# Editing a minibinder against an SRPBCC family protein

The target is an SRPBCC family protein from Mycobacteriales.

Target sequence: MTALLSRELDYLDDAPVRVCRSAVVAVDKDLLFAVIAEDPAQWGCWCAGFTTASRWTTAAPPGVGSRRTMHAFGTDFHETVLAFDAGARFVFRVDECSVPILKAFVEEWRFDAVPNSAQPRTILTWAMAADSPLPVAVMRPFLRIQQAVLMKLAARRLRRRYGR

Starting binder sequence: DEDEDEEELEELEIMAEILAFLRELLVEFQKLYREYSDDDDDDDDDDYDEDHDDDLEYHIKQMIRLLEALIKFLEKALKKFKRR

Modelled complex:
Amino acid sequence: MTALLSRELDYLDDAPVRVCRSAVVAVDKDLLFAVIAEDPAQWGCWCAGFTTASRWTTAAPPGVGSRRTMHAFGTDFHETVLAFDAGARFVFRVDECSVPILKAFVEEWRFDAVPNSAQPRTILTWAMAADSPLPVAVMRPFLRIQQAVLMKLAARRLRRRYGR
Amino acid sequence: DEDEDEEELEELEIMAEILAFLRELLVEFQKLYREYSDDDDDDDDDDYDEDHDDDLEYHIKQMIRLLEALIKFLEKALKKFKRR
């Protein structure tokens, strides 16, 4: 495990690499929040490359200061929650990673209901703020393309599994 | 002198670990590409939320190309350090 620099919420605006992508998902925002923020193991069901081995390492209920282990792409991430606004916003930082590809990493998920919709629909926003041993010119397109792929797949899988 | 050798060895180990990770990630994206280039049985007609299937395949291809280029670059860099 490699320790990352501890960054806080302002890193979402300050990081050398920042990428953000949104999608509309036909799922209620409170259910989406529960799936994405409250249940790490569910990431293996909707987020490509993640396993169901992801878990909280601190006692329930989760909230700011809670820690979790996420497992994806053969990599372990140890994370601390920075924001936990139910149904609206979930932010965490990576404290340690089993691969030394990151120097600092903060990730944000936002959930906004689509108003006046006949069925529940959510604008799901995913943002990543990062620094890496690799140059910005490499890391920025890497994260942008990864986000584009994973977000498109996630939107399909979340809708199919939790929609209706 | 001894500290300089340690720093160089740490950089080489970091590069090698990054290289191993990129190789594993390439395998995962190649699997995704095969899955979605063979997705003719995808019933997205009713669930189709635009014409973004071409966008997904395009982005997977772009990731594969980027990963292949990064892997090649790191392999070449590691080879140069080994010879010195």

All structures and binding changes described here are computed predictions, not laboratory measurements.

## M63Q

M63Q, placed in the starting design, shifts predicted binding strongly for the better. In the binder's second helix, Met63 rests against target Phe142, Ile145 and Gln146. Gln63 keeps the first two contacts and forms hydrogen bonds to Gln146 and the Phe142 backbone. Its amide probably helps by satisfying polar groups beside a hydrophobic surface while retaining a reach similar to methionine's. Elsewhere, binder Phe29 gains contact with target Gln146, and binder Asp42 loses its salt bridge to target Arg160. This variant becomes the parent.

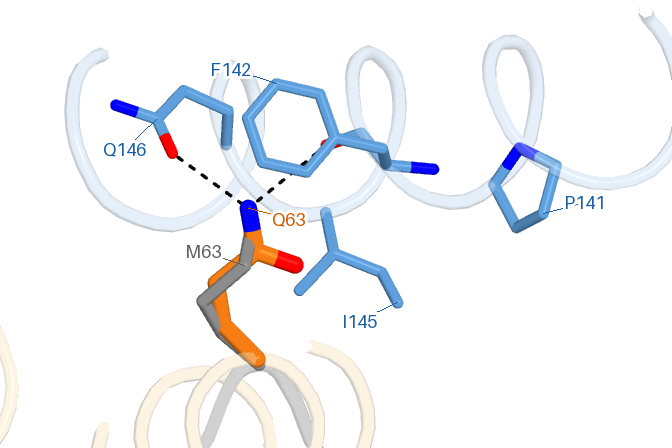
M63Q near target Phe142, Ile145 and Gln146, with the old side chain gray, the new one orange and target residues blue. These views use one predicted model apiece and draw its polar contacts as dashes; a bond that most other predictions lack is treated as absent in the text.

## D45A

Following D45A, the binder is expected to bind about as tightly as the parent. Neither Asp45 nor Ala45 makes a lasting target contact from this binder loop, which may be why removing the charge matters little. The edit is not kept.

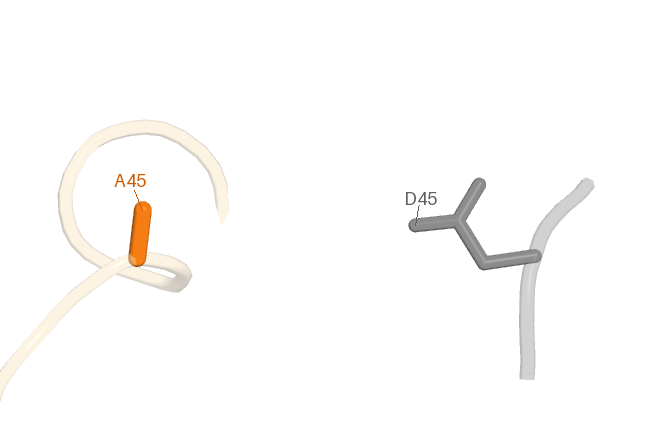
D45A, with the old binder laid onto the new pose and no target residue close enough to draw.

## F21Y, E24Q and L56I

The model suggests that F21Y, E24Q and L56I together leave affinity lower than before. Binder Tyr21 retains the contacts with target Val99 and Ile101, and Gln24 adds a hydrogen bond to the backbone of target Phe73. However, the change to Ile56 gives up contact with target Leu153, and binder Gln63 loses its hydrogen bond to target Gln146. These losses may outweigh the new bond, although no single edit can be blamed. The parent stands.

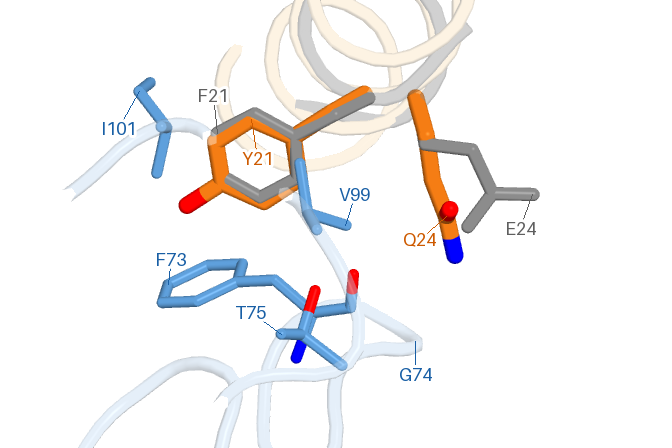
F21Y and E24Q beside target Phe73, Val99 and Ile101.

## I18L

Modeling suggests that, upon I18L, the binder loses much of its affinity. In the parent's first helix, Ile18 lies against target Pro100; with Leu18, the model cannot place the binder reliably. The two side chains are equal in size but branch differently, so this site may depend on shape as well as hydrophobicity. Ile18 stays.

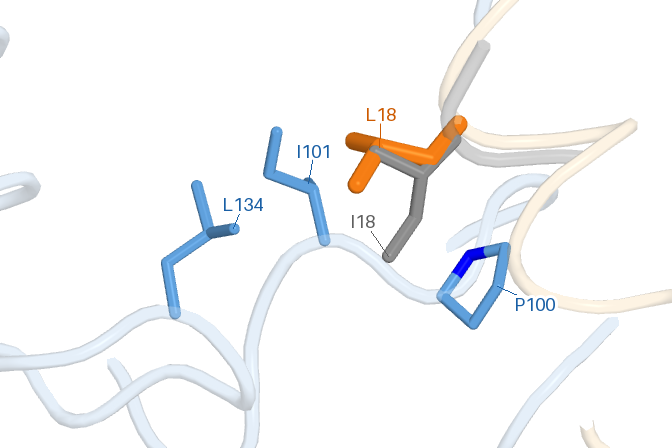
I18L with target Pro100, Ile101 and Leu134.

## L67Q

Predicted binding after L67Q is essentially unchanged. Binder Leu67 only grazes target Phe142, and Gln67 makes similarly faint contact with target Phe142 and Gln146. Binder Leu22 and Phe29 gain contacts with target Phe142 and Phe73, respectively, without evident benefit. Position 67 seems peripheral enough to accept a polar side chain. The edit is not carried forward.

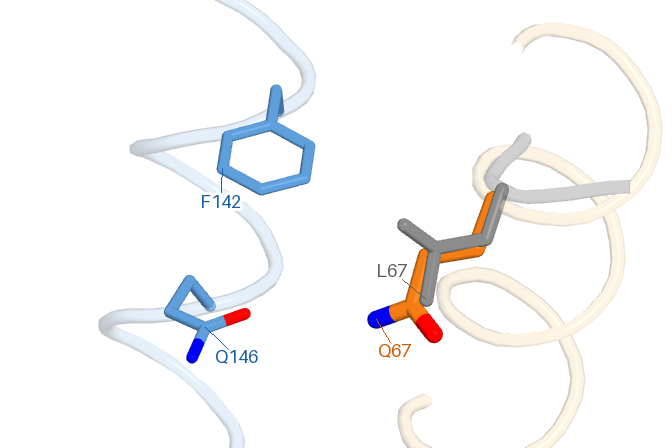
L67Q near target Phe142 and Gln146.

## I18A

I18A, introduced into the parent, shifts computed binding sharply for the worse. Alanine removes most of the side chain that meets target Pro100, and again no dependable binding arrangement emerges. Together with I18L, this suggests that the position needs both the bulk and the branching of isoleucine, which is retained.

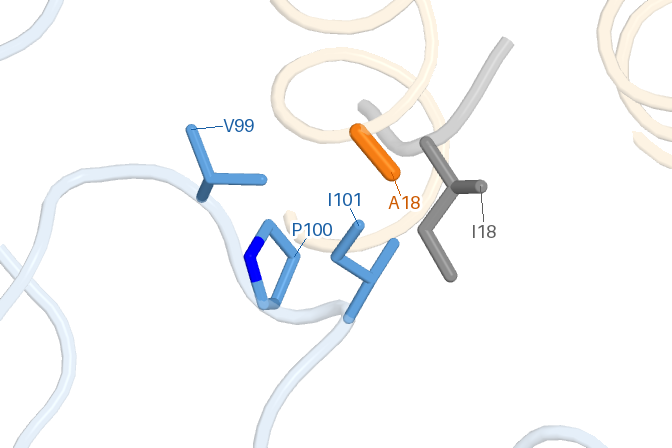
I18A with target Val99, Pro100 and Ile101.

## H59L

Following H59L, the binder is predicted to bind more tightly. His59 and Leu59, in the binder's second helix, both contact target Ala148, so the contacts alone do not explain the gain. A nonpolar leucine plausibly suits alanine's methyl group better than a polar imidazole does. H59L joins M63Q in the parent.

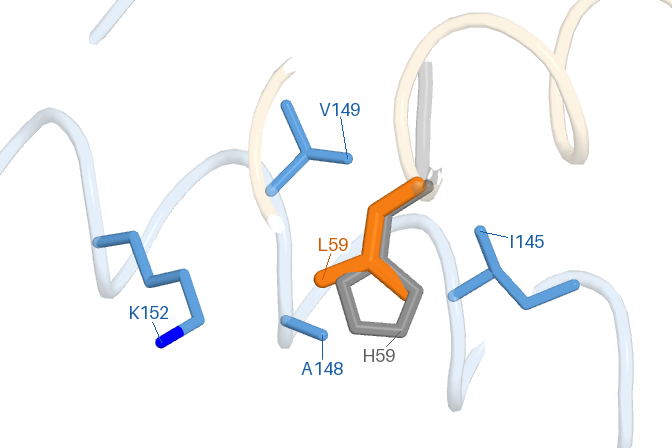
H59L beside target Ile145, Ala148, Val149 and Lys152.

## F21R, L25Q and L59E

The model suggests that F21R, L25Q and L59E leave affinity far lower than before. In the parent, Phe21 covers target Val99 and Ile101, Leu25 meets target Phe73 and Phe142, and Leu59 meets target Ala148. The variant has no reliably modeled position on the target. Burying charged or polar groups against these nonpolar surfaces is probably costly, but the three effects cannot be separated. None of the edits is kept.

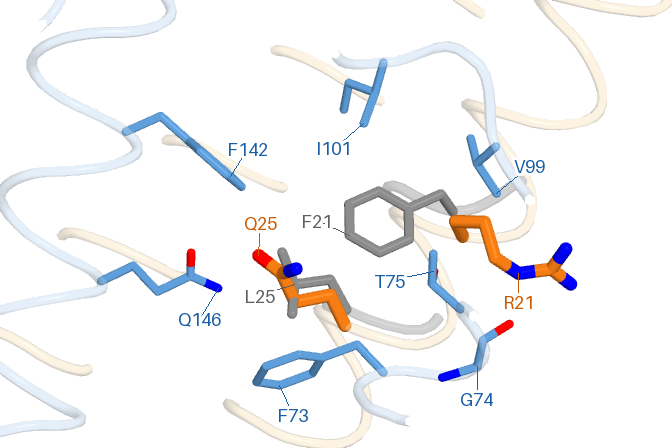
F21R and L25Q among target Phe73, Val99, Ile101 and Phe142.

## Y36H

Modeling suggests that, upon Y36H, the binder roughly retains its affinity. Either ring at this first-helix position only brushes target Arg156, consistent with a minor role at the edge of the interface. The parent keeps Tyr36.

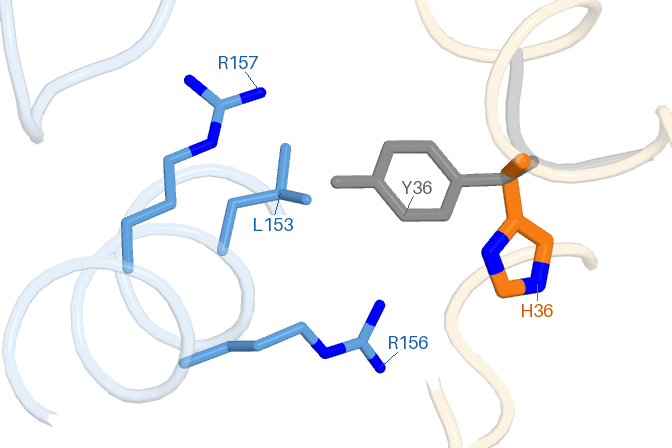
Y36H near target Leu153, Arg156 and Arg157.

## Y33H

Computed binding after Y33H is about the same as the parent's. Binder Tyr33, also in the first helix, has no persistent contact with the target, and His33 creates none. The parent is unchanged.

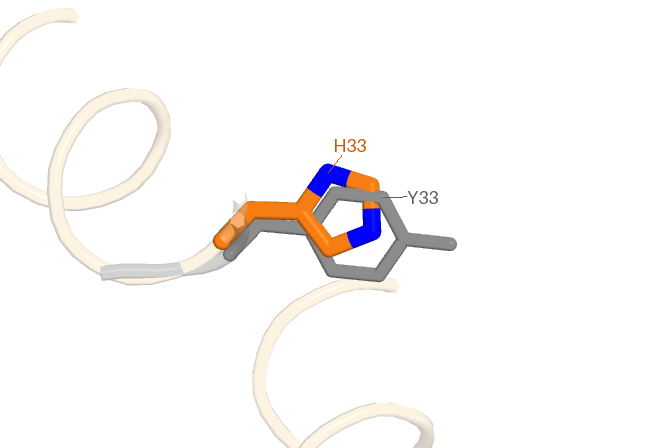
Y33H, with no target residue near enough to be shown.

## Q63T

Q63T, placed in the parent, causes a large unfavorable shift in predicted binding. Binder Thr63 loses the hydrogen bonds to target Gln146 and the Phe142 backbone, and only skims target Ile145 and Val149. Binder Leu59 also moves from target Ala148 to Ile145. Threonine is polar but apparently too short, while methionine has the length without the amide, so glutamine seems to supply both. Gln63 stays.

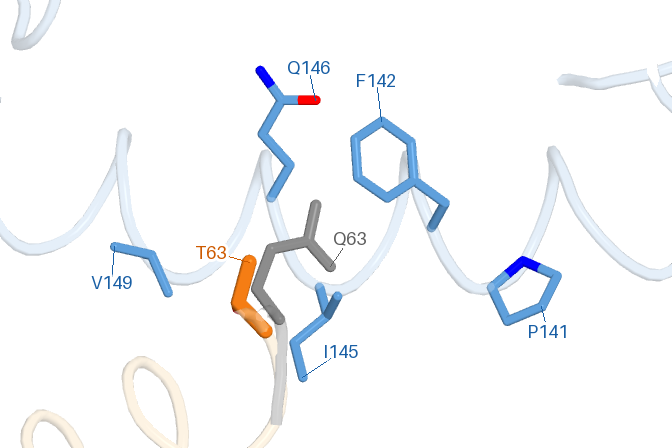
Q63T with target Phe142, Ile145, Gln146 and Val149.

## F21L, E24R and L25I

Following F21L, E24R and L25I, the binder is expected to hold the target more tightly. Binder Leu21 preserves the contacts with target Val99 and Ile101, while Ile25 keeps target Phe73 but loses Phe142. Where binder Glu24 hardly reaches target Phe73, Arg24 lies along Phe73 and Gly74 and forms hydrogen bonds to target Thr75 and the Phe73 backbone. Binder Glu28 also gains contact with target Gly49.

Arginine's long chain and hydrogen-bond donors plausibly suit this loop and adjoining strand, although no variant isolates its contribution. All three edits enter the parent.

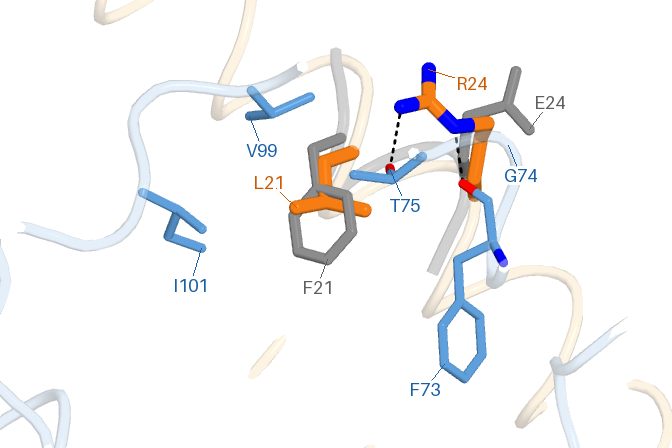
F21L and E24R beside target Phe73, Gly74, Thr75, Val99 and Ile101.

## M15I, E28V and Y36H

The model suggests that M15I, E28V and Y36H leave affinity about where it was. Binder position 15 has no stable target contact with either residue, and position 36 remains marginal to target Arg156. Binder Val28 keeps target Phe73 but loses Gly49, suggesting that the latter contact is dispensable. The edits are not adopted.

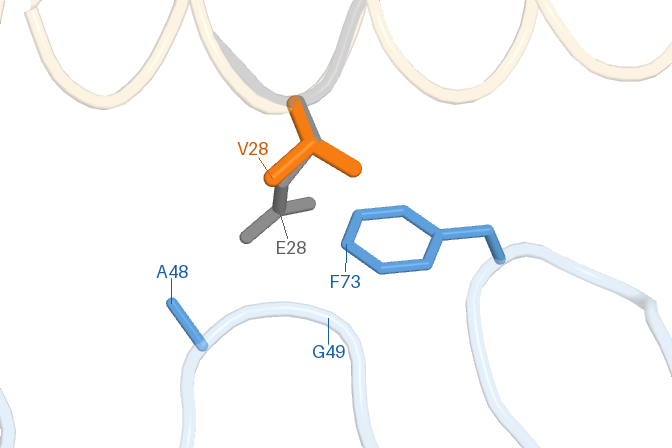
E28V near target Ala48, Gly49 and Phe73.

## R24Y, L66Q and L70F

Modeling suggests that, upon R24Y, L66Q and L70F, the binder suffers a large loss of affinity. Binder Tyr24 still lies against target Phe73 and Gly74 but lacks arginine's hydrogen bonds. Binder Gln66 only grazes target Phe142, which Leu66 contacts closely, while Phe70 keeps target Val138 and adds Leu134. Target Gln146 loses its hydrogen bond with binder Gln63 and its contact with binder Phe29. Both polar and nonpolar losses may contribute, and the parent is retained.

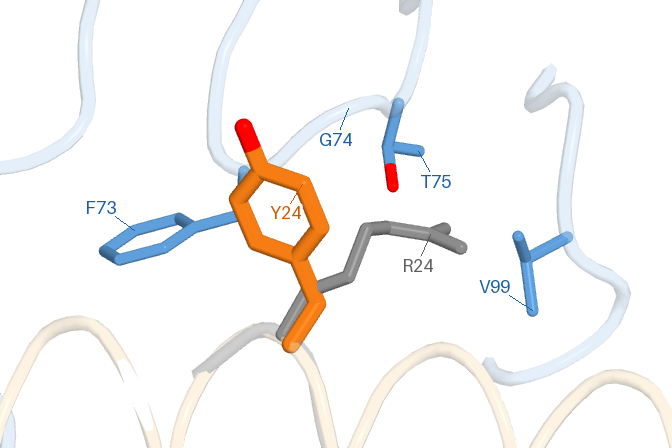
R24Y with target Phe73, Gly74, Thr75 and Val99.

## L21H, R24S and D53Y

Predicted binding after L21H, R24S and D53Y is greatly reduced. Binder His21 keeps target Val99 and Ile101 and adds a hydrogen bond to target Thr75. Binder Ser24 still bonds to the backbone of target Phe73 but loses arginine's other contacts. In the binder's loop, Tyr53 forfeits the salt bridge from Asp53 to target Arg156. The remaining hydrogen bonds apparently cannot make up for these changes, though each edit's share is unknown. All three are dropped.

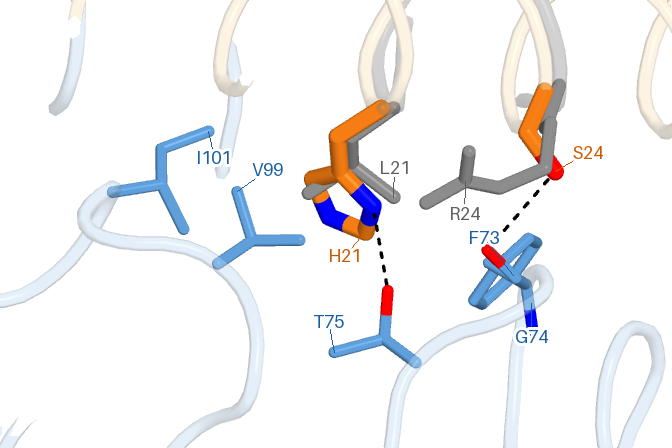
L21H and R24S near target Phe73, Thr75, Val99 and Ile101.

## D55E

D55E, placed in the parent, leaves modeled binding about where it was. In the binder's second helix, Asp55 scarcely reaches target Lys152, whereas the longer Glu55 lies against it and forms a salt bridge. The added contact brings no clear gain, perhaps because water competes for these charged groups. The edit is not kept.

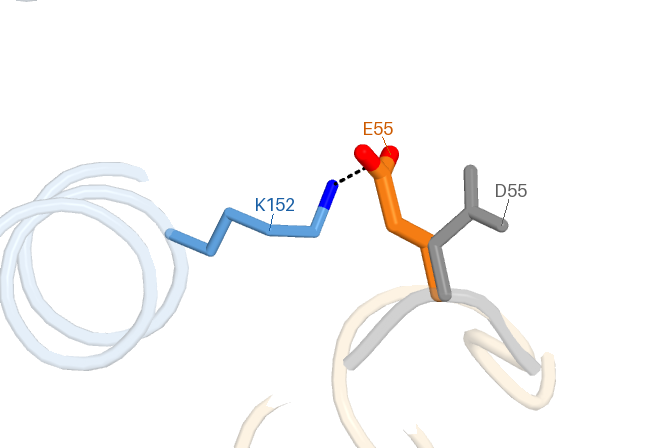
D55E beside target Lys152.

## The design with F21L, E24R, L25I, H59L and M63Q

The best design overall carries these five edits and is predicted to bind far better than the starting binder, with a confidently modeled interface.

Final sequence: DEDEDEEELEELEIMAEILALLRRILVEFQKLYREYSDDDDDDDDDDYDEDHDDDLEYLIKQQIRLLEALIKFLEKALKKFKRR

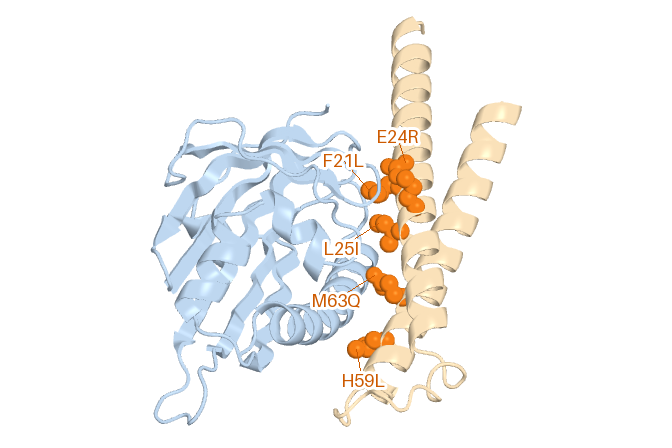
The final complex, with the target pale blue, the binder pale orange and side chains that differ from the start as orange spheres.

The predictions favor a largely hydrophobic face across two helices, supported by well-placed hydrogen bonds. Single edits give the clearest evidence: isoleucine at binder position 18 against target Pro100, leucine at 59 near target Ala148 and Lys152, and glutamine at 63 bonding to target Gln146 and the Phe142 backbone.

Combined edits suggest, less certainly, arginine at binder position 24 along target Phe73 to Thr75, and aspartate at 53 opposite target Arg156. They also point to nonpolar side chains at 21 against target Val99 and Ile101, at 25 against target Phe73, at 56 against target Val149 and Leu153, and at 66 against target Phe142.

The predictions disfavor reshaping or trimming binder Ile18, shortening Gln63, and placing several polar or charged groups on the hydrophobic face. Edits at peripheral binder positions such as 33, 36 and 45 change little, and an added hydrogen bond or salt bridge does not by itself ensure better predicted binding.